Changes to an antibody Fv against Cx9C motif-containing protein 4

The surface covered by this antibody Fv consisted of a short loop and the neighboring helices of mitochondrial Cx9C motif-containing protein 4 from Clavispora lusitaniae. Every structure and outcome here was computed, and none was measured.

Target: MSKPESCDENACKPFACAIQDCLIENGYNESKCTKAIDNLYKCCKQFYEENGPDAASVCCPKFNLLQLKLKQRSLGKIDAELIQSRK

Starting design: VH: QVQLQQSGPRLVRPSQTLSLTCAISGDSIDSSFVTWSWIRQSPSRGLEWLGRTYVAVATLDDYAVSVKSRITVNPDTSRNQFTLQLNSVTPEDTALYYCARFSSGPERSGGAFDYWGQGTLVTVSS VL: QSALTQPASVSGSPGQSITISCTGTSSDIGKGDFYSWYQQHPDKAPKVLLYEVSKRASGVSSRFSGSKSGNTASLTISGLQAEDQADYHCSSLASNGNLVFGGGTKLTVL

A model of the two together, with the target as the first chain:
């Protein structure tokens, strides 16, 4: 169904591409790509708030991993009330 | 003591799919600052990088232009391994196949393949 | 056809120094310090020697050193020993993000 190079109907594709470009340019040294990584995680947060925890996107970590990453980076928390209302 | 252990068939017929697996011990496939690659070696072409998967931030894949239409590298975080699938093989795909870890680091401006699997000689013939 | 050009073979006598070159075929290969070197003995996987042009991997003898000028990286082995007889590969990064290898150099110790 979904292919590795395609985030085809996910608004987060531009942010995933920006990370890949940054990582390639910097030899996959993540410490040089912090802003691009944060931007993707913010986009993925919104993706799960709009689509629920069981949604899938090749551009985003799975729901539980994203929640951990958001906490670690102080980027907020996925709003469980919004997720519940959309299911 | 990172170790990469390869498995998969050593004989594949033309037009079939070559599938190899690389199991990781002593490290995690989603570790930061690393990517996981497949590299092959033949007398006529030497070492040839085929592609990589990156799992730490998100799953991102990148493939050599020469094989991009036929290759997939899939991570499996639950088994701590990654696979190579190369479709529509010909005898020109006969080679010694390696998996390898590419490691940079938070204070490095470059990186290297610091751990390699044992190698799997794959022959493509009828 | 390799994006990095190495001599096919080099030779030296025990105690001598030898240098192996690795030259990018275009200006968009070998950005900055993105050169690494690997030693490969027969029937063995490659083993990393140098990264970032000149930095030695853990456990690698100081007899191995590296340098770069323009698009050419160089591996120098001083105090040549019989155990240094092997194939040597360079690697770098192309501008499109592909990792590339040189064609390899067979070192013979006479």

Binder residues carry H: or L: for the heavy or light chain, and target residues have no prefix. Numbering is sequential along each chain, not by an antibody scheme. Each mutant was made from and compared with the baseline, the best design up to that point.

1. H:Ala56Tyr/H:Ser104Asn replaced an alanine that grazed Glu30, Tyr41 and Lys69, and a serine hydrogen-bonded to the backbone of Gly27 and Tyr28. Predicted binding was about the same, and the baseline stayed. The tyrosine lay against Glu30 and the asparagine bonded to the Asn26 and Gly27 backbone, but losses elsewhere at Glu30 and Gln20 may have offset this.

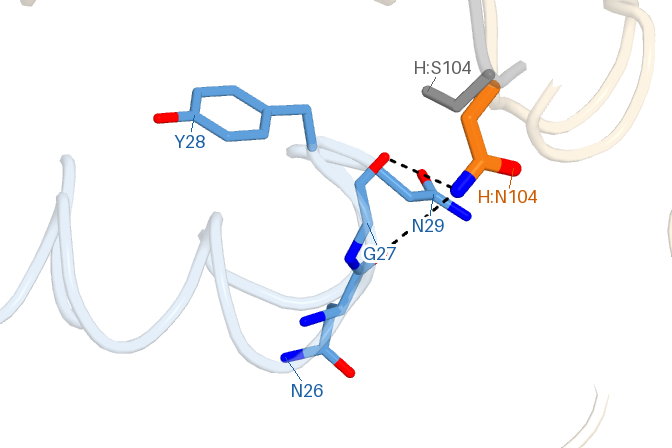
H:Ser104Asn beside Asn26, Gly27, Tyr28 and Asn29, with the old side chain gray, the new one orange and the target blue. Throughout, dashed lines are the polar contacts of just the one model drawn; the description keeps to bonds found in a majority of the models.

2. H:Val57Arg/H:Ser104Thr/H:Gly105Ile altered a valine resting against Ile37 and Tyr41, the same serine, and a glycine whose backbone bonded to Asn29. The calculation strongly disfavored it. No reliable pose emerged, perhaps because a long, charged arginine suited the valine's hydrophobic patch poorly or isoleucine crowded CDR-H3.

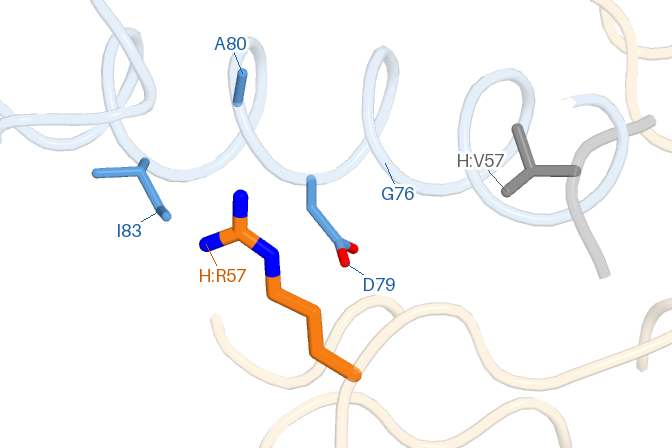
H:Val57Arg with Gly76, Asp79, Ala80 and Ile83, the baseline overlaid on the mutant's pose.

3. H:Gly105Ser/L:Lys31Arg changed that glycine at Asn29 and a lysine that brushed Glu25. This mutant was predicted to bind better and became the baseline. The serine kept the backbone bond, the arginine had no lasting contact, and CDR-H3 lost bonds to Tyr28 and Ser31, so the contacts did not explain the gain.

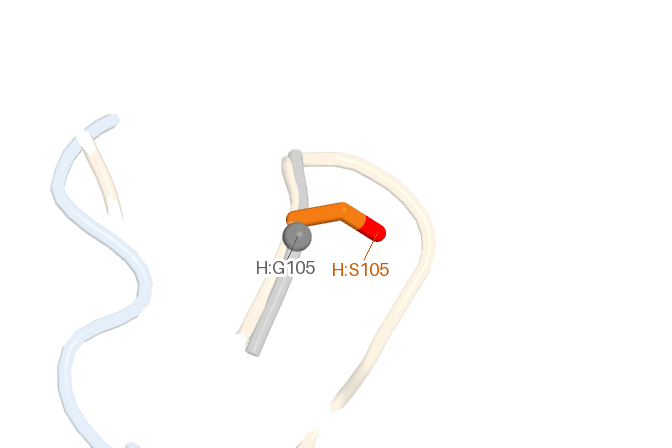
A close view of H:Gly105Ser.

4. H:Tyr54Arg/H:Ser104Phe replaced a CDR-H2 tyrosine, which lay against Leu23, Tyr28 and Glu30 and hydrogen-bonded to Glu30, and the serine bonded to Gly27. The pair was predicted to bind far worse. The binder could not be placed with confidence, possibly through loss of the tyrosine's fit or added bulk beside the target loop.

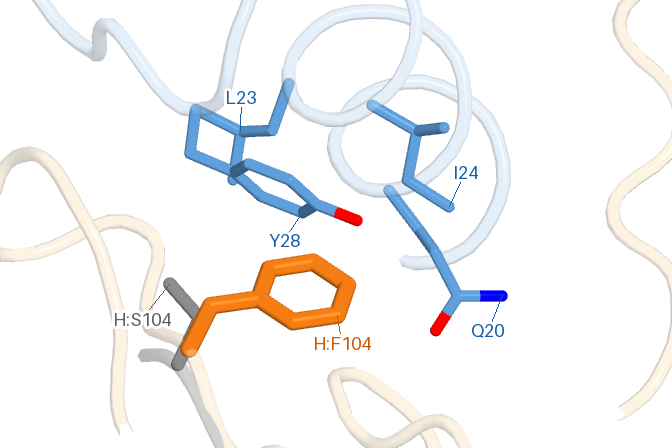
H:Ser104Phe with Gln20, Leu23, Ile24 and Tyr28, the two binders overlaid.

5. H:Tyr54Leu/H:Ser105Gly/L:Gly30Phe changed the same tyrosine, the serine bonded to Asn29 and a glycine without steady contact. It was heavily disfavored by the calculation. Leucine reached only Tyr28, the pose shifted, and CDR-H1 lost its hydrogen bonds to Glu30. A hydrophobic side chain alone apparently could not replace the ring and hydroxyl.

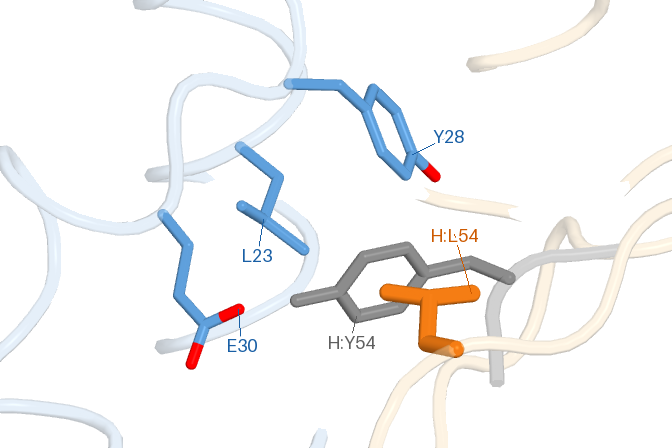
H:Tyr54Leu with Leu23, Tyr28 and Glu30.

6. H:Ser32Gln/L:Phe34Gln/L:Asn96Phe altered a serine bonded to Glu30, a phenylalanine skimming Ile24, Glu25 and Gly27, and an asparagine grazing Ile24. The calculation had no clear preference, so the baseline remained. H:Gln32 kept the Glu30 bond and neither light-chain residue made firm contact, which probably left the interface much as before.

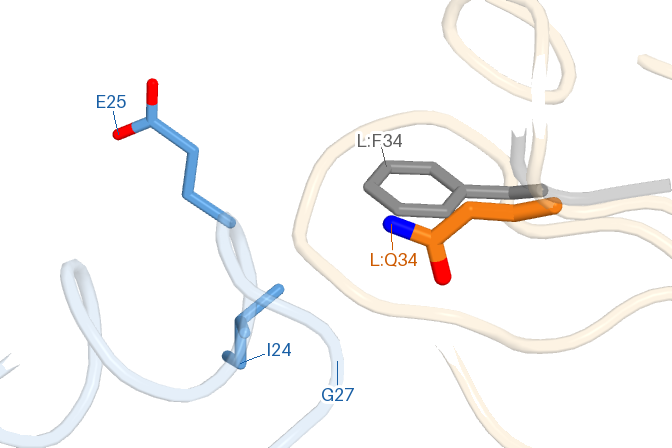
L:Phe34Gln with Ile24, Glu25 and Gly27.

7. H:Ser32Asn/H:Tyr54Ala/H:Val57Lys changed two hydrogen-bond partners of Glu30 and the valine against Ile37 and Tyr41. Predicted binding was far worse. There was no dependable pose; removing the ring and bringing a charge to a hydrophobic patch could each have contributed.

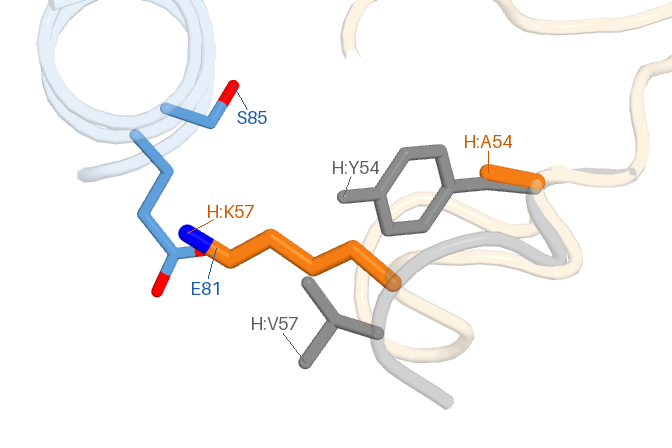
H:Val57Lys and H:Tyr54Ala with Glu81 and Ser85, the two binders overlaid.

8. H:Phe33Tyr/H:Ser105Gly added a hydroxyl to the ring lying on Asn29 and Glu30 and restored glycine at the backbone bond to Asn29. The prediction was about level, and neither change was kept. Both residues retained those contacts while others were traded nearby, suggesting that each position tolerated either residue.

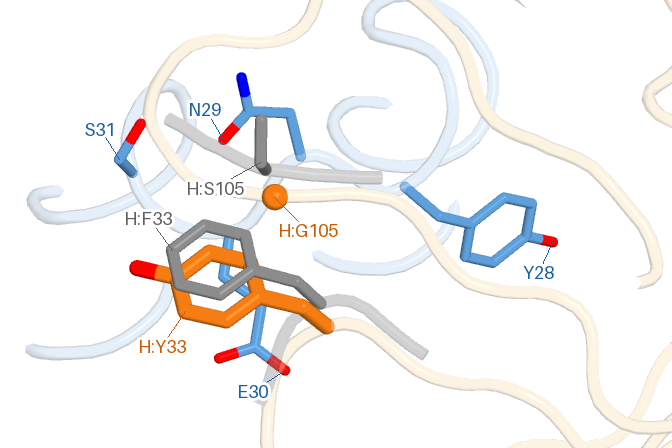
H:Phe33Tyr and H:Ser105Gly with Tyr28, Asn29, Glu30 and Ser31.

9. H:Arg52Ile/H:Asp61Asn/L:Phe34Lys replaced an arginine that lay against and hydrogen-bonded to Tyr28, an aspartate whose backbone bonded to Gln20, and the phenylalanine skimming Glu25. The mutant was predicted to bind worse. Isoleucine still touched Tyr28 but could not bond to it, and H:Tyr54 lost its packing there. The other two changes largely preserved their contacts, making a looser hold on Tyr28 the likeliest cause.

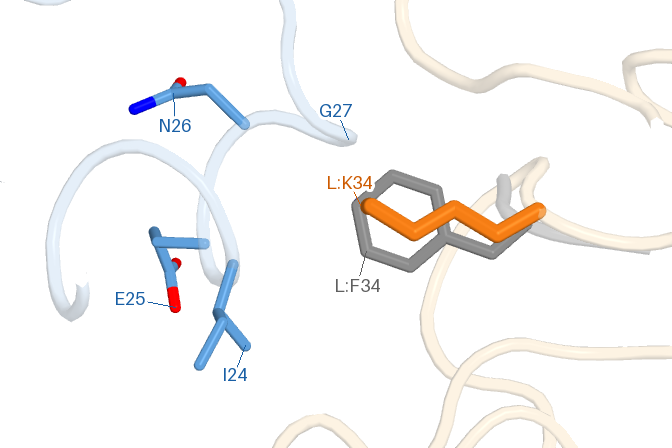
L:Phe34Lys with Ile24, Glu25, Asn26 and Gly27.

10. H:Asp61Tyr/H:Pro106His changed residues whose backbones bonded to Gln20 and Asn29, respectively. The calculation slightly disfavored the pair. The tyrosine kept the Gln20 bond and reached Pro4 and Glu5, while the histidine's backbone bonded to Ser31. H:Arg52 lost its bond to Tyr28, which may have outweighed the added contacts.

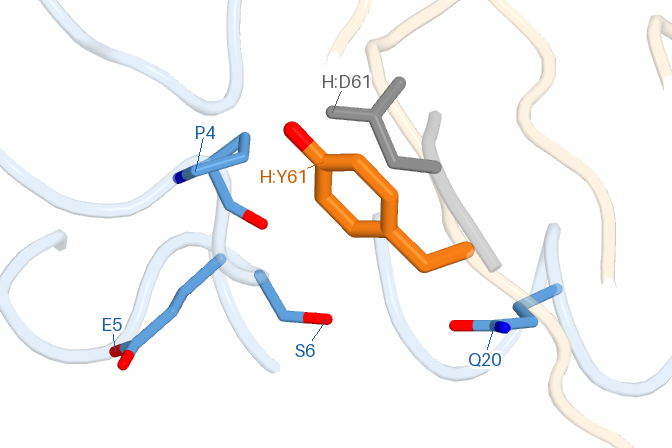
H:Asp61Tyr with Pro4, Glu5, Ser6 and Gln20.

11. H:Thr35Trp/H:Leu60Gln replaced a threonine against Tyr28 and a leucine against Gln20. It was predicted to bind far worse. No trustworthy pose was found. Tryptophan may have been too large for the space beside Tyr28, though losing the leucine could also have mattered.

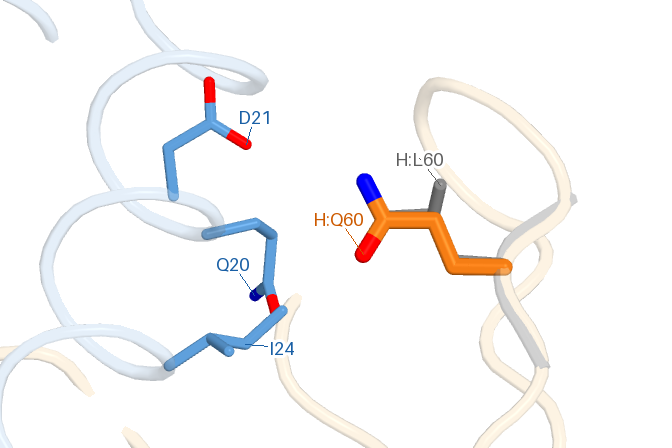
H:Leu60Gln with Gln20, Asp21 and Ile24, the two binders overlaid.

12. H:Ser32Gly/H:Tyr54Asn changed two side chains bonded to Glu30, the tyrosine also covering Leu23 and Tyr28. This mutant was strongly disfavored by the calculation. Its placement was uncertain; asparagine can hydrogen-bond, but was probably too short to span the tyrosine's three partners.

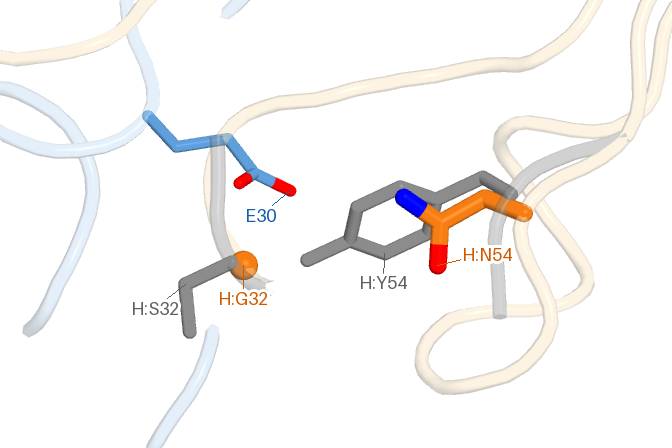
H:Tyr54Asn and H:Ser32Gly with Glu30, the two binders overlaid.

13. H:Tyr54Gly/H:Pro106Leu/L:Phe34Leu altered that tyrosine, the proline bonded to Asn29 and the phenylalanine near Ile24, Glu25 and Gly27. Far worse binding was predicted. The model gave no firm pose, plausibly because glycine left a cavity where the tyrosine ring had been.

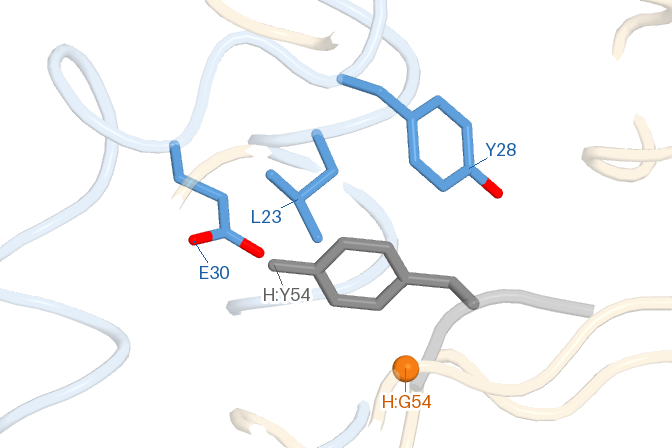
H:Tyr54Gly with Leu23, Tyr28 and Glu30.

14. H:Phe33Tyr/H:Phe102Tyr/H:Ser109Asp changed the ring on Asn29 and Glu30, a ring grazing Gly27, and a serine brushing Asn26 and Gly27. The calculation favored it, and all three changes entered the baseline. H:Tyr33 kept its contacts, H:Tyr102 lightly touched Gly27 and Tyr28, and H:Asp109 formed a salt bridge with Lys32. Other residues gained contacts with Ile19, Ile24 and Tyr28. This broader fit may have helped, but no single change could be credited.

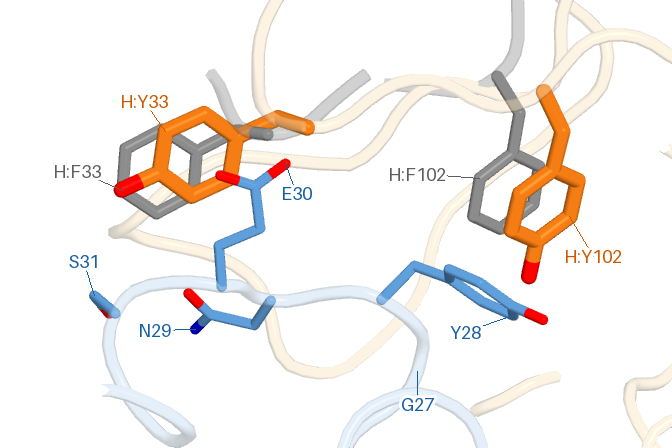
H:Phe33Tyr and H:Phe102Tyr with the target from Gly27 to Ser31.

15. H:Thr35Ala/H:Asp61Gln replaced the threonine against Tyr28 and the aspartate bonded to Gln20. Predicted binding hardly moved, leaving the baseline in place. Alanine still met Tyr28, suggesting that a small side chain sufficed. Glutamine only grazed Gln20, and closer packing by H:Asp62 and H:Tyr102 may have balanced the losses.

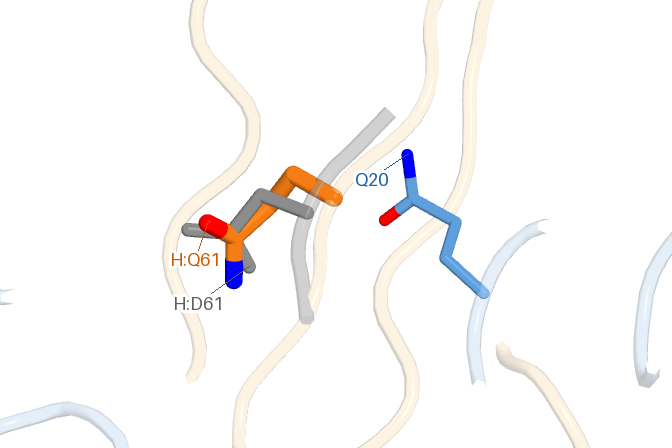
H:Asp61Gln with Gln20.

16. H:Val34Leu/H:Thr59Arg/L:Gly32Lys changed three residues that had no persistent target contact. The mutant was predicted to bind slightly better and became the baseline. The leucine and arginine only brushed Glu30 and Val58, whereas the lysine formed a salt bridge with Glu25. That charge pairing may have helped, as may new hydrogen bonds from H:Asp62 to Gln20 and Tyr28 and from H:Asp109 to Asn29.

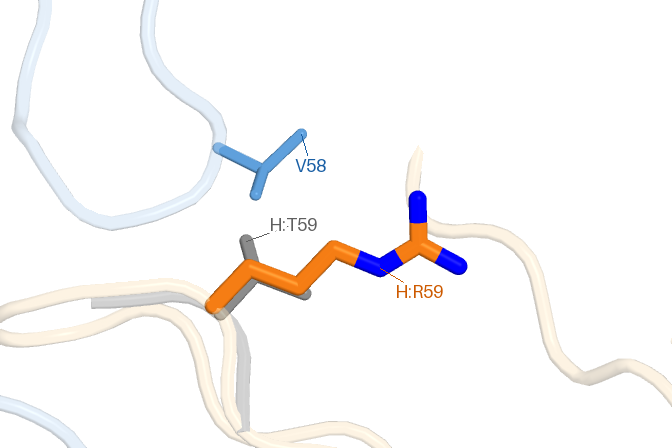
H:Thr59Arg with Val58.

17. H:Ser105Gly/H:Asp109Ser reverted a serine that now just grazed Asn29 and the aspartate engaging Asn29 and Lys32. The calculation rated it about equal, and the baseline was retained. The salt bridge disappeared, while backbone bonds from H:Gly105 to Asn29 and H:Pro106 to Ser31 returned. Either these compensated or the bridge had contributed little.

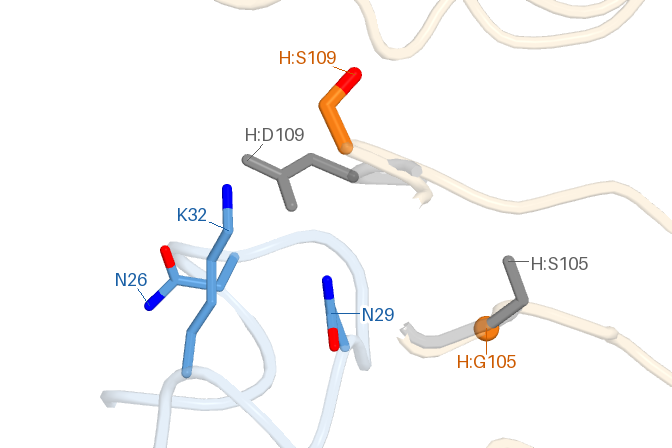
H:Asp109Ser and H:Ser105Gly with Asn26, Asn29 and Lys32.

18. H:Ser32Arg/H:Tyr54His/H:Ser105His changed the serine and tyrosine bonded to Glu30 and the serine near Asn29. It was predicted to bind far worse. No credible pose resulted. Histidine's smaller, more polar ring may not have filled the tyrosine's place, although the two bulkier replacements could share the blame.

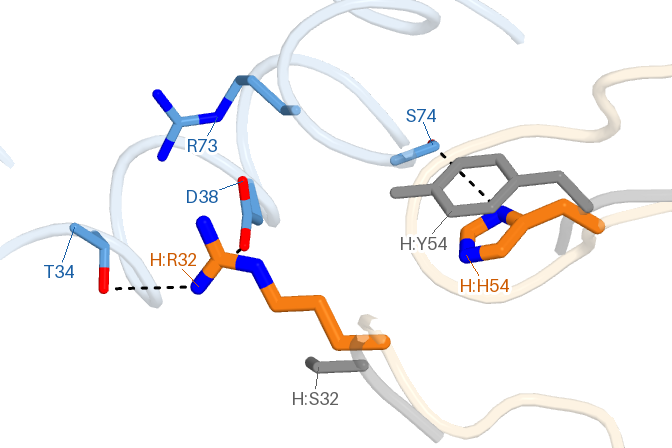
H:Tyr54His and H:Ser32Arg with Thr34, Asp38, Arg73 and Ser74, the two binders overlaid.

Mutant 16 was the best overall and was predicted to bind far better than the start, with a confidently modelled interface. It carried H:Phe33Tyr, H:Val34Leu, H:Thr59Arg, H:Phe102Tyr, H:Gly105Ser, H:Ser109Asp, L:Lys31Arg and L:Gly32Lys.

Final design: VH: QVQLQQSGPRLVRPSQTLSLTCAISGDSIDSSYLTWSWIRQSPSRGLEWLGRTYVAVARLDDYAVSVKSRITVNPDTSRNQFTLQLNSVTPEDTALYYCARYSSSPERDGGAFDYWGQGTLVTVSS VL: QSALTQPASVSGSPGQSITISCTGTSSDIGRKDFYSWYQQHPDKAPKVLLYEVSKRASGVSSRFSGSKSGNTASLTISGLQAEDQADYHCSSLASNGNLVFGGGTKLTVL

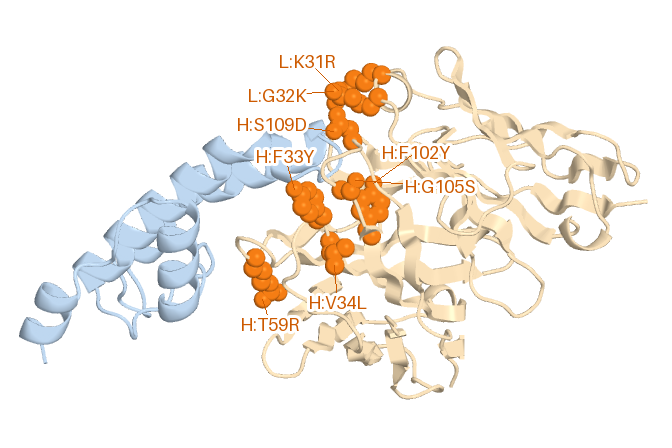
The final complex, with the target pale blue, the binder pale orange and side chains that differ from the start as orange spheres.

The predictions favored a close hold on the target from Gly27 to Glu30. H:Tyr54 appeared central, with its ring spanning Leu23, Tyr28 and Glu30 and a hydrogen bond to Glu30. Every mutant replacing it was strongly disfavored, although each carried other changes too. Around Tyr28, the favored designs had the hydrogen-bonding H:Arg52 and small side chains at H:35 and H:104. Glu30 was also met by a polar residue at H:32 and either phenylalanine or tyrosine at H:33, while the CDR-H3 backbone bonded to Asn29.

On the helices, the favored designs kept hydrophobic H:Val57 against Ile37 and Tyr41, and H:Leu60 against Ala16, Ile19 and Gln20. Complementary charges suited the edges, with L:Arg31 and L:Lys32 facing Glu25, though the bridge from H:Asp109 to the target's Lys32 seemed dispensable. As far as combined changes could show, the predictions argued against replacing H:Tyr54, losing the H:Arg52 hydrogen bond, placing a positive charge at H:57, or putting a large aromatic residue at H:35 or H:104.